The starting design is an antibody Fv that sits across a mostly helical patch of the bacterial His repressor, with both variable domains in contact.

Target: MKQREDAARGAQARDGLARVLAALADPASVDAFLDDLCTPAEIEALADRWSVVPLLAEGMSYRQIHDETGVSVTTVGRIARCLDAGAGGYRAALEHRDEHPAGLPTA

Starting design: VH: QVQLVQSGAEVKKPGASVKVSCKASGYTLNYYPIEWVRQAPRQGLEWMGEIVLNDGDKRLNQKFKDRVTMTRDTSTSTVYMELSSLRSEDTAVYYCARENAGTNGYYWGQGTLVTVSS VL: DIVMTQTPLSLSVTPGQPASISCRSSQSLLDSEGDNNLYWYLHKPGQPPQLLIYEASNRVSGVPDRFSGSGSGTDFTLKISRVEAEDVGVYYCMQEDDDGKTFGGGTKVEIK

Computed backbone of the complex, before any changes:
């Protein structure tokens, strides 16, 4: 990882990224941003990790999720720990998804 | 708070089987595996396998696959590890454990000593 | 089967001095997400094993900062910057993959 001054720059860069993501108003804009920001492998990894979260919330075991998604058991376990005791991001995303079901038009 | 309470010590002869229980309390059924780890007196730690209370899904260490059976009873929140065809080298303390997401550590049972002697 | 090799087999350390334990795996433990699936445990007599370090370098909550893990791929190190009497026991590295978990042979740490 980067050194002392790079850490401060990294924190500012991370904050800027969070602000941009929060400002994009719709899935198409976010999707286009991710396409420009990420390699295809990075997008696949992010999408795979998110796909695990609802399955855990439904009570599926790590092994079942691995069989359905291809995500390693160790990664599923890591996601489960974040869901239960992480920063709250996955729980917030699940609550938002439940309030705004996929496929509904936006104003 | 999650607690894991194991069955008491066992003395067995070679060729017999032993079934150790691990009763979980303080949580609802969920996706966390309950794992089994043993420590022989002069040997290191060995992972035996794991089972999920919720759906009975399991992974077994291939070394023990033919001799170990893991089951669960959701009504009592209990998992079981049965080891058959016991040998003297199976003498060990057997622990059950489950992840503690809050600390990134584990909740541990108190251990069950299994002694195999002729 | 994956093989986990620890060195040394035992250490005798003067209190307050550093200790270093090596762990080598027969296969890379680096996953597709860039994390090493390598863990360090301490086993003290009469107690269950205690996880100290997860994913090669992260301390479990409550573990003192004198413990640090490092390494990637196949070679990993646990360091204790200043060994204390409570650190006595057998240290194990452990890997996890989709098939399960494998412990190293252990390193016994004693106080001189």

All structures and binding effects here are computed, and none has been measured. Numbering runs sequentially along each chain and follows no antibody scheme. Antibody residues carry VH or VL, and residues without a prefix are the target's.

VH Y31 lies against L56, Y62 and A80, VH P33 rests on Y62, and VH Y32 hydrogen-bonds to D84. CDR-H2 follows the target from G59 to R63, while CDR-H3 meets R81. The light chain brings acids to two arginines, pairing VL E33 with R49 and VL D31, VL D35 and VL E55 with R78. Its CDR-L3 lies along S72, V73 and T74. Each step mutates the template, the best design so far, and is judged against it.

The first step, VL N37D in CDR-L1, leaves predicted binding about the same. The aspartate keeps the asparagine's hydrogen bond and packing with T74 and adds a salt bridge to R78. That arginine already has acidic partners, which may be why another adds so little.

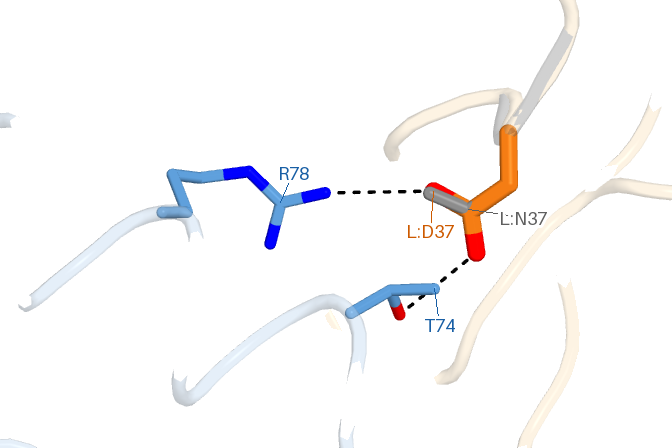
VL N37D beside T74 and R78, with the old side chain in gray, the new one in orange and target residues in blue. Here and below, any dashes link polar atoms that lie close in one sampled model; some don't hold up in repeat predictions, and the text doesn't count them.

VL D98N, in CDR-L3, gives a predicted gain and becomes the template. The hydrogen bond to the V73 backbone survives, while packing shifts from S72 to H66, and VL E33 stops packing against R49. A neutral amide seems to suit this spot better than a carboxylate of the same size, perhaps because it is easier to withdraw from water.

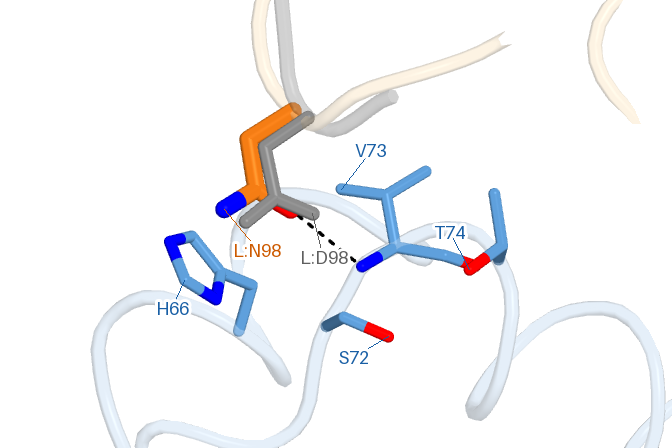
VL D98N with H66, S72, V73 and T74.

With VH A101D in CDR-H3, the design is a poorer predicted binder. The alanine rests against R81 and D84, and its replacement puts a negative charge close to D84, so repulsion is the likely cause. Hydrogen bonds shift elsewhere too, with VL E96 replacing VL N37 as the partner of T74. The alanine stays.

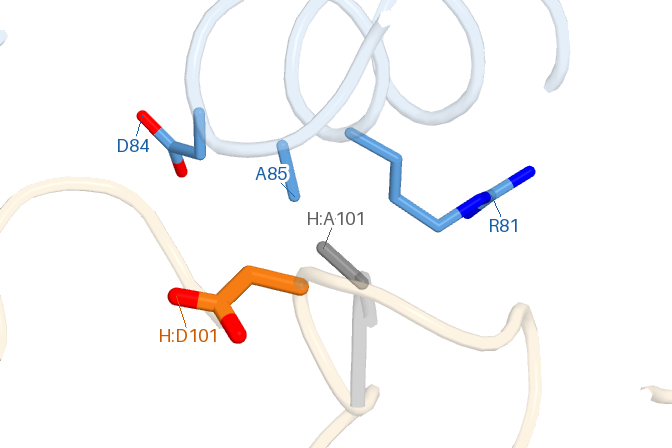
VH A101D with R81, D84 and A85.

VL D35Y in CDR-L1 makes a better predicted binder and is carried forward. A salt bridge to R78 gives way to tyrosine packing on the same residue. An aromatic ring offers a broad surface to an arginine, and with other acids nearby to balance the charge, that surface is plausibly worth more than another ion pair.

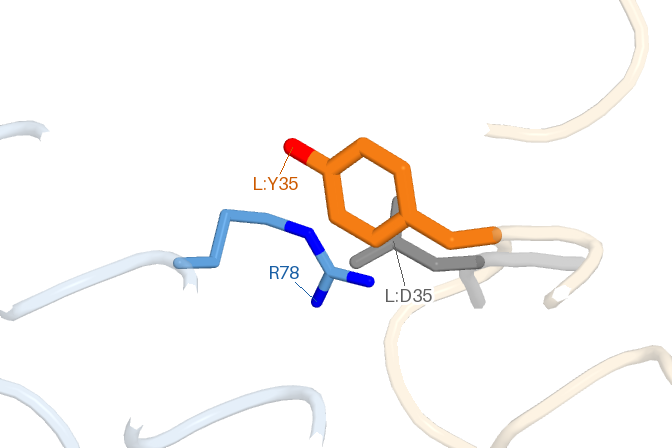
VL D35Y next to R78.

VH Y31D, in CDR-H1, brings a large predicted loss. In the template, the tyrosine packs against L56, Y62 and A80 and hydrogen-bonds to the A80 backbone, whereas the aspartate holds no lasting contact. It is probably too short and too polar for this largely hydrophobic patch. VH N30 picks up a bond to the A80 backbone, but that does not make up for the ring.

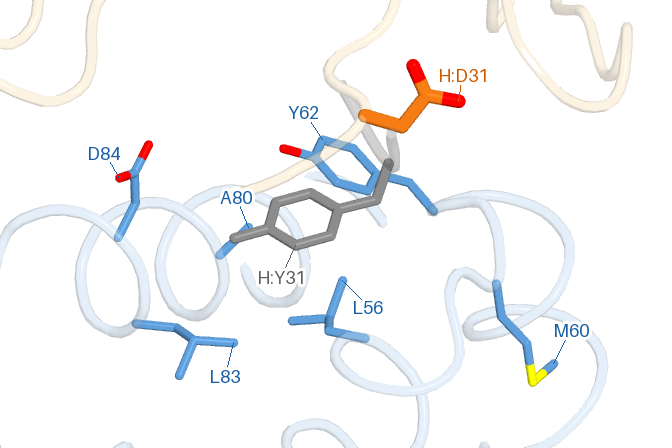
VH Y31D among L56, M60, Y62, A80, L83 and D84.

In the same loop, VH L29T makes no appreciable difference to the prediction, and the leucine is kept. It has no stable contact with the target in this template, and the threonine only grazes D84, so little appears to be at stake.

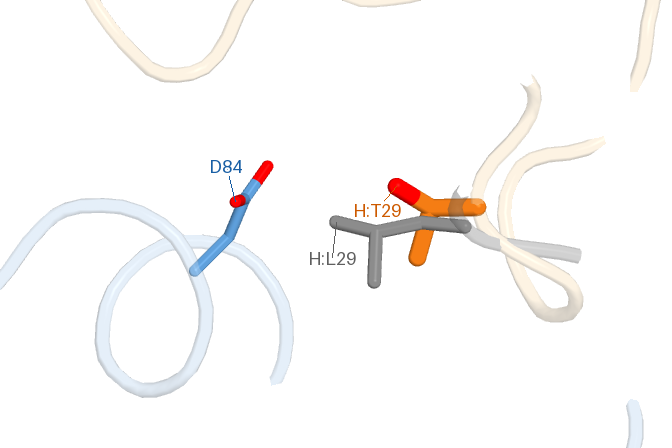
VH L29T near D84.

VL N37L yields a much poorer predicted binder. The asparagine now hydrogen-bonds to both T74 and R78, and leucine, though similar in size and still against T74, can make neither bond. Packing also lapses between VL E33 and T75, VL E55 and R78, and VL N98 and H66. This suggests that a polar side chain here helps seat the whole light chain.

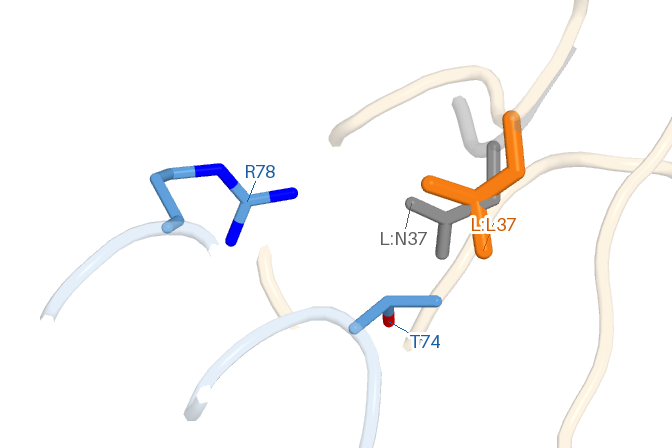
VL N37L with T74 and R78.

VL N37D, tried on the template that now carries VL Y35 and VL N98, is neutral in the prediction. Aspartate retains the T74 contacts and exchanges the hydrogen bond to R78 for a salt bridge. Unlike leucine, it keeps a polar link to both residues, which would explain why it is tolerated. The template is unchanged.

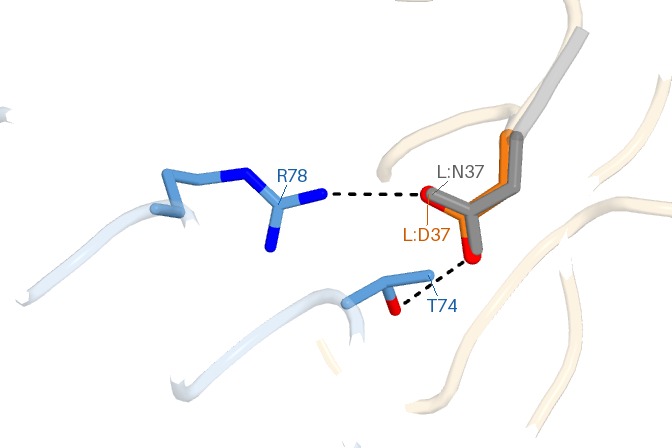
VL N37D beside T74 and R78.

VH V52N in CDR-H2 produces a predicted gain and joins the template. Valine only brushes S61, whereas asparagine settles against it, and a polar side chain may be a better neighbor for this loop serine, although no hydrogen bond appears. VH Y31 also trades its packing on Y62 for L83, so some of the benefit could come from a small change in how VH sits.

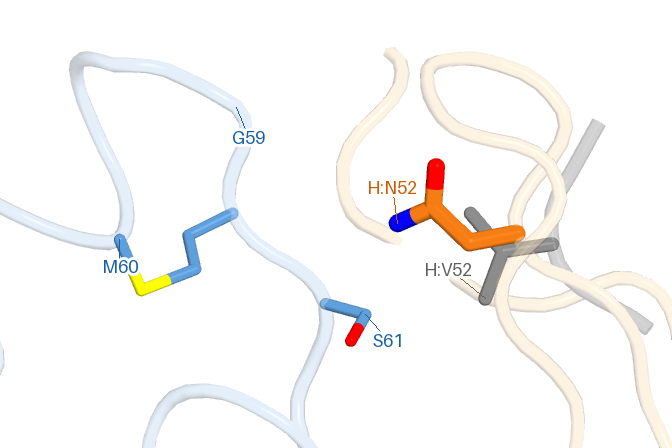
VH V52N along G59, M60 and S61.

On this new template, VL N37D again leaves predicted binding level and is not kept. The T74 contacts persist, the R78 hydrogen bond becomes a salt bridge, and VL E33 gains a hydrogen bond to T75. Amide and acid look interchangeable here in each background tried.

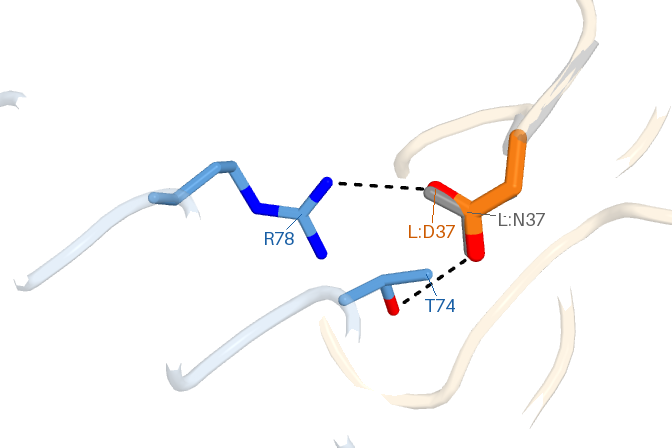
VL N37D shown with T74 and R78.

VH A101G amounts to neither a predicted gain nor a loss, so the alanine remains. Without the methyl group, packing on R81 and D84 fades to glancing contact with them and A85. Meanwhile VH Y32 packs against R81 and VL E55 forms a salt bridge to it, which may compensate. The position seems to accept a smaller residue more readily than an acidic one.

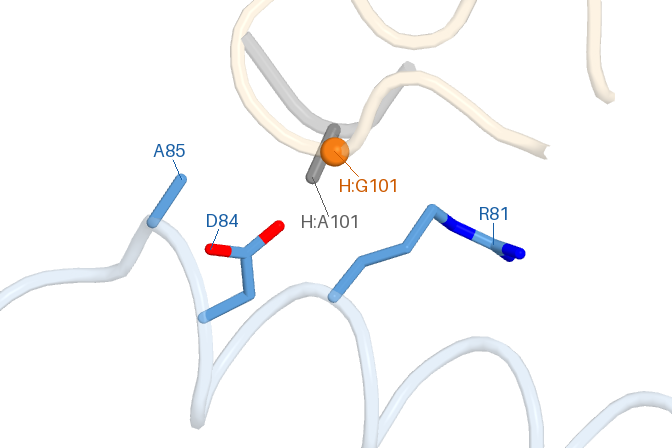
VH A101G with R81, D84 and A85.

Predicted binding also holds steady with VH E99A in CDR-H3. The glutamate's salt bridge to R81 disappears, and alanine finds no regular partner in its place. The contacts do not explain the lack of a penalty, though ion pairs often barely repay the cost of shedding water. The template keeps the glutamate.

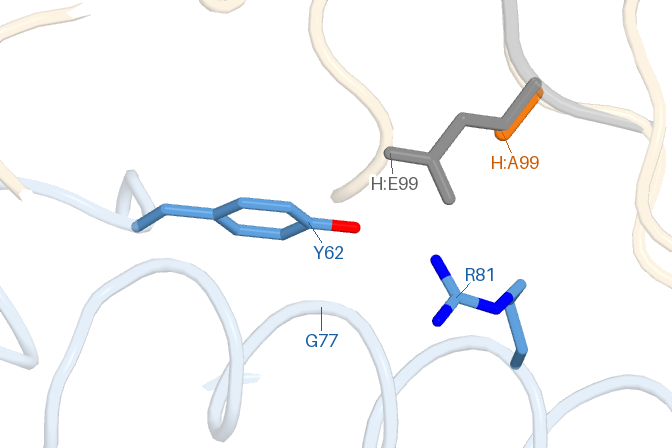
VH E99A with Y62, G77 and R81.

VL N98Y results in a predicted loss. Asparagine sits against H66 and S72 and bonds to the V73 backbone, while the longer tyrosine packs against R63 and H66 and hydrogen-bonds to D67. VL E33 gains a bond to T75 but loses its salt bridge with R49. The new contacts apparently do not replace the ones given up.

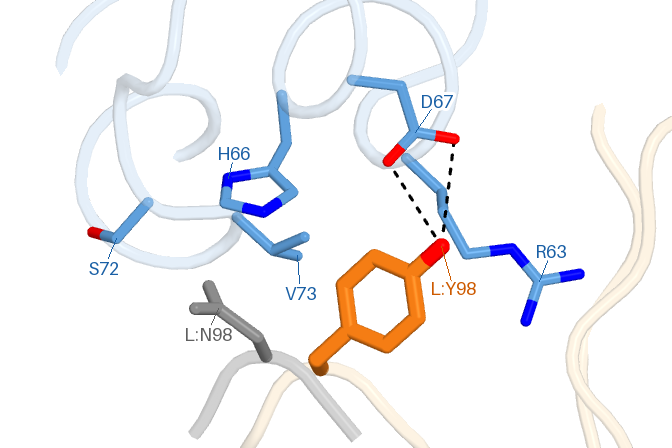
VL N98Y among R63, H66, D67, S72 and V73.

VH D57Q, in CDR-H2, is predicted to bind about as well as the template and is not adopted. Glutamine still lies against S61 but lacks the aspartate's hydrogen bond to it and the salt bridge to R63. The bond from the VH K58 backbone to R63 goes too, as does VL N98 packing on H66. VH D55 takes over hydrogen bonding to S61, which may soften the change.

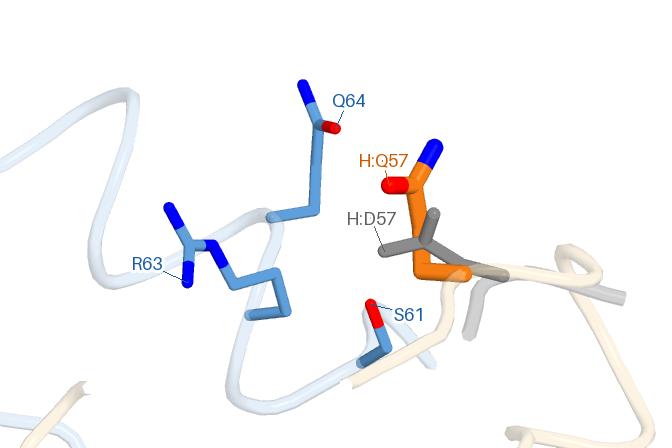
VH D57Q with S61, R63 and Q64.

The VL N98L variant is a poorer predicted binder. Leucine keeps the contact with H66 but loses S72 and the V73 backbone bond. Elsewhere, VH R59 comes off R63 and VL E33 bonds to T75. Since leucine and tyrosine both touch H66 yet give up V73, that backbone bond is probably an important part of what asparagine offers.

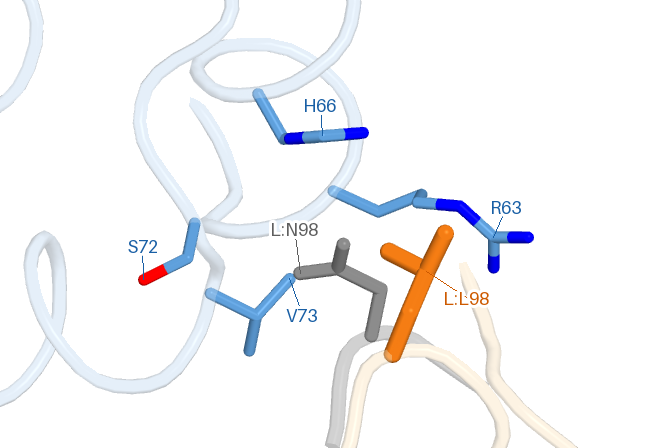
VL N98L among R63, H66, S72 and V73.

VH D57E has little effect on predicted binding, and the aspartate stays. Glutamate preserves the charge but behaves much like glutamine, resting on S61 without the hydrogen bond or the R63 salt bridge. The VH K58 bond to R63 is again lost, and VH D55 moves in to pack and bond with S61. The loop seems to have more than one way to hold this serine.

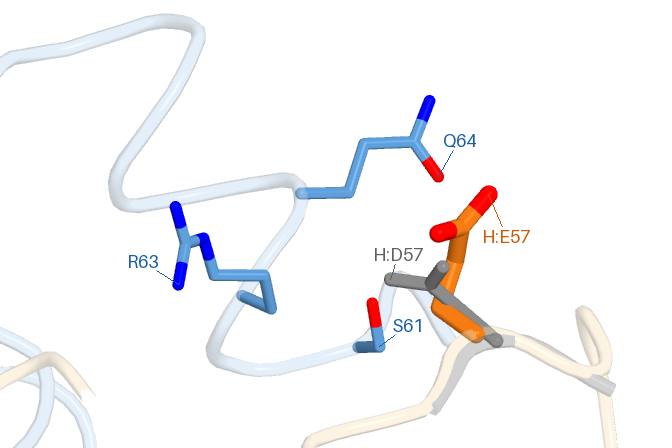
VH D57E with S61, R63 and Q64.

VH P33L in CDR-H1 causes a large predicted loss. The proline lies against Y62, but the leucine variant cannot be placed reliably on the target, so there are no new contacts to interpret. Leucine may crowd Y62, or the loop may depend on proline's rigid backbone.

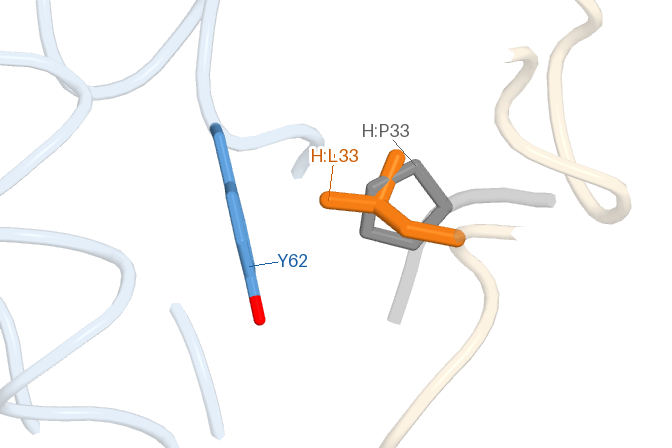
VH P33L next to Y62.

The best design of the series is VH V52N + VL D35Y + VL D98N. It is a far better predicted binder than the start, with an interface modelled at moderate confidence.

Final design: VH: QVQLVQSGAEVKKPGASVKVSCKASGYTLNYYPIEWVRQAPRQGLEWMGEINLNDGDKRLNQKFKDRVTMTRDTSTSTVYMELSSLRSEDTAVYYCARENAGTNGYYWGQGTLVTVSS VL: DIVMTQTPLSLSVTPGQPASISCRSSQSLLDSEGYNNLYWYLHKPGQPPQLLIYEASNRVSGVPDRFSGSGSGTDFTLKISRVEAEDVGVYYCMQEDNDGKTFGGGTKVEIK

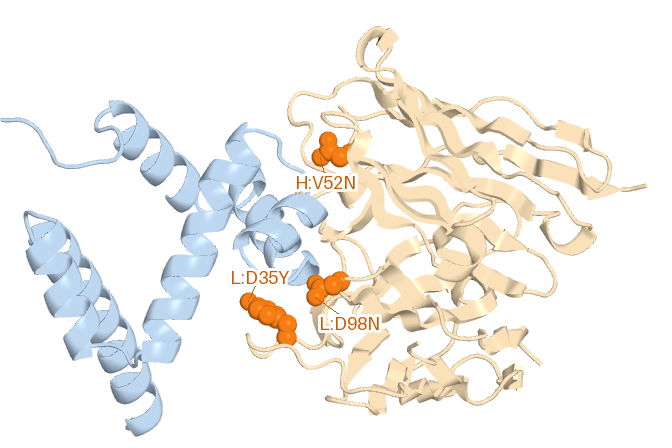
The final complex, with the target in pale blue, the antibody in pale orange and side chains that differ from the start as orange spheres.

On the heavy chain, the predictions favor an aromatic ring at VH 31 for the patch around L56 and A80, proline at VH 33 against Y62, and asparagine over valine at VH 52 beside S61. On the light chain, they favor tyrosine at VL 35 against R78, asparagine or aspartate at VL 37 to link T74 and R78, and asparagine at VL 98 to reach H66 while holding the V73 backbone.

Individual salt bridges appear to count for less than the target's arginines would suggest, since those from VH 57 and VH 99 can each go at little predicted cost. VH 101 is best left small and uncharged. The changes to avoid, on these predictions, are an acid at VH 31 or at VH 101 beside D84, leucine in place of the VH 33 proline, and hydrophobic or bulky side chains that sacrifice the hydrogen bonds at VL 37 and VL 98.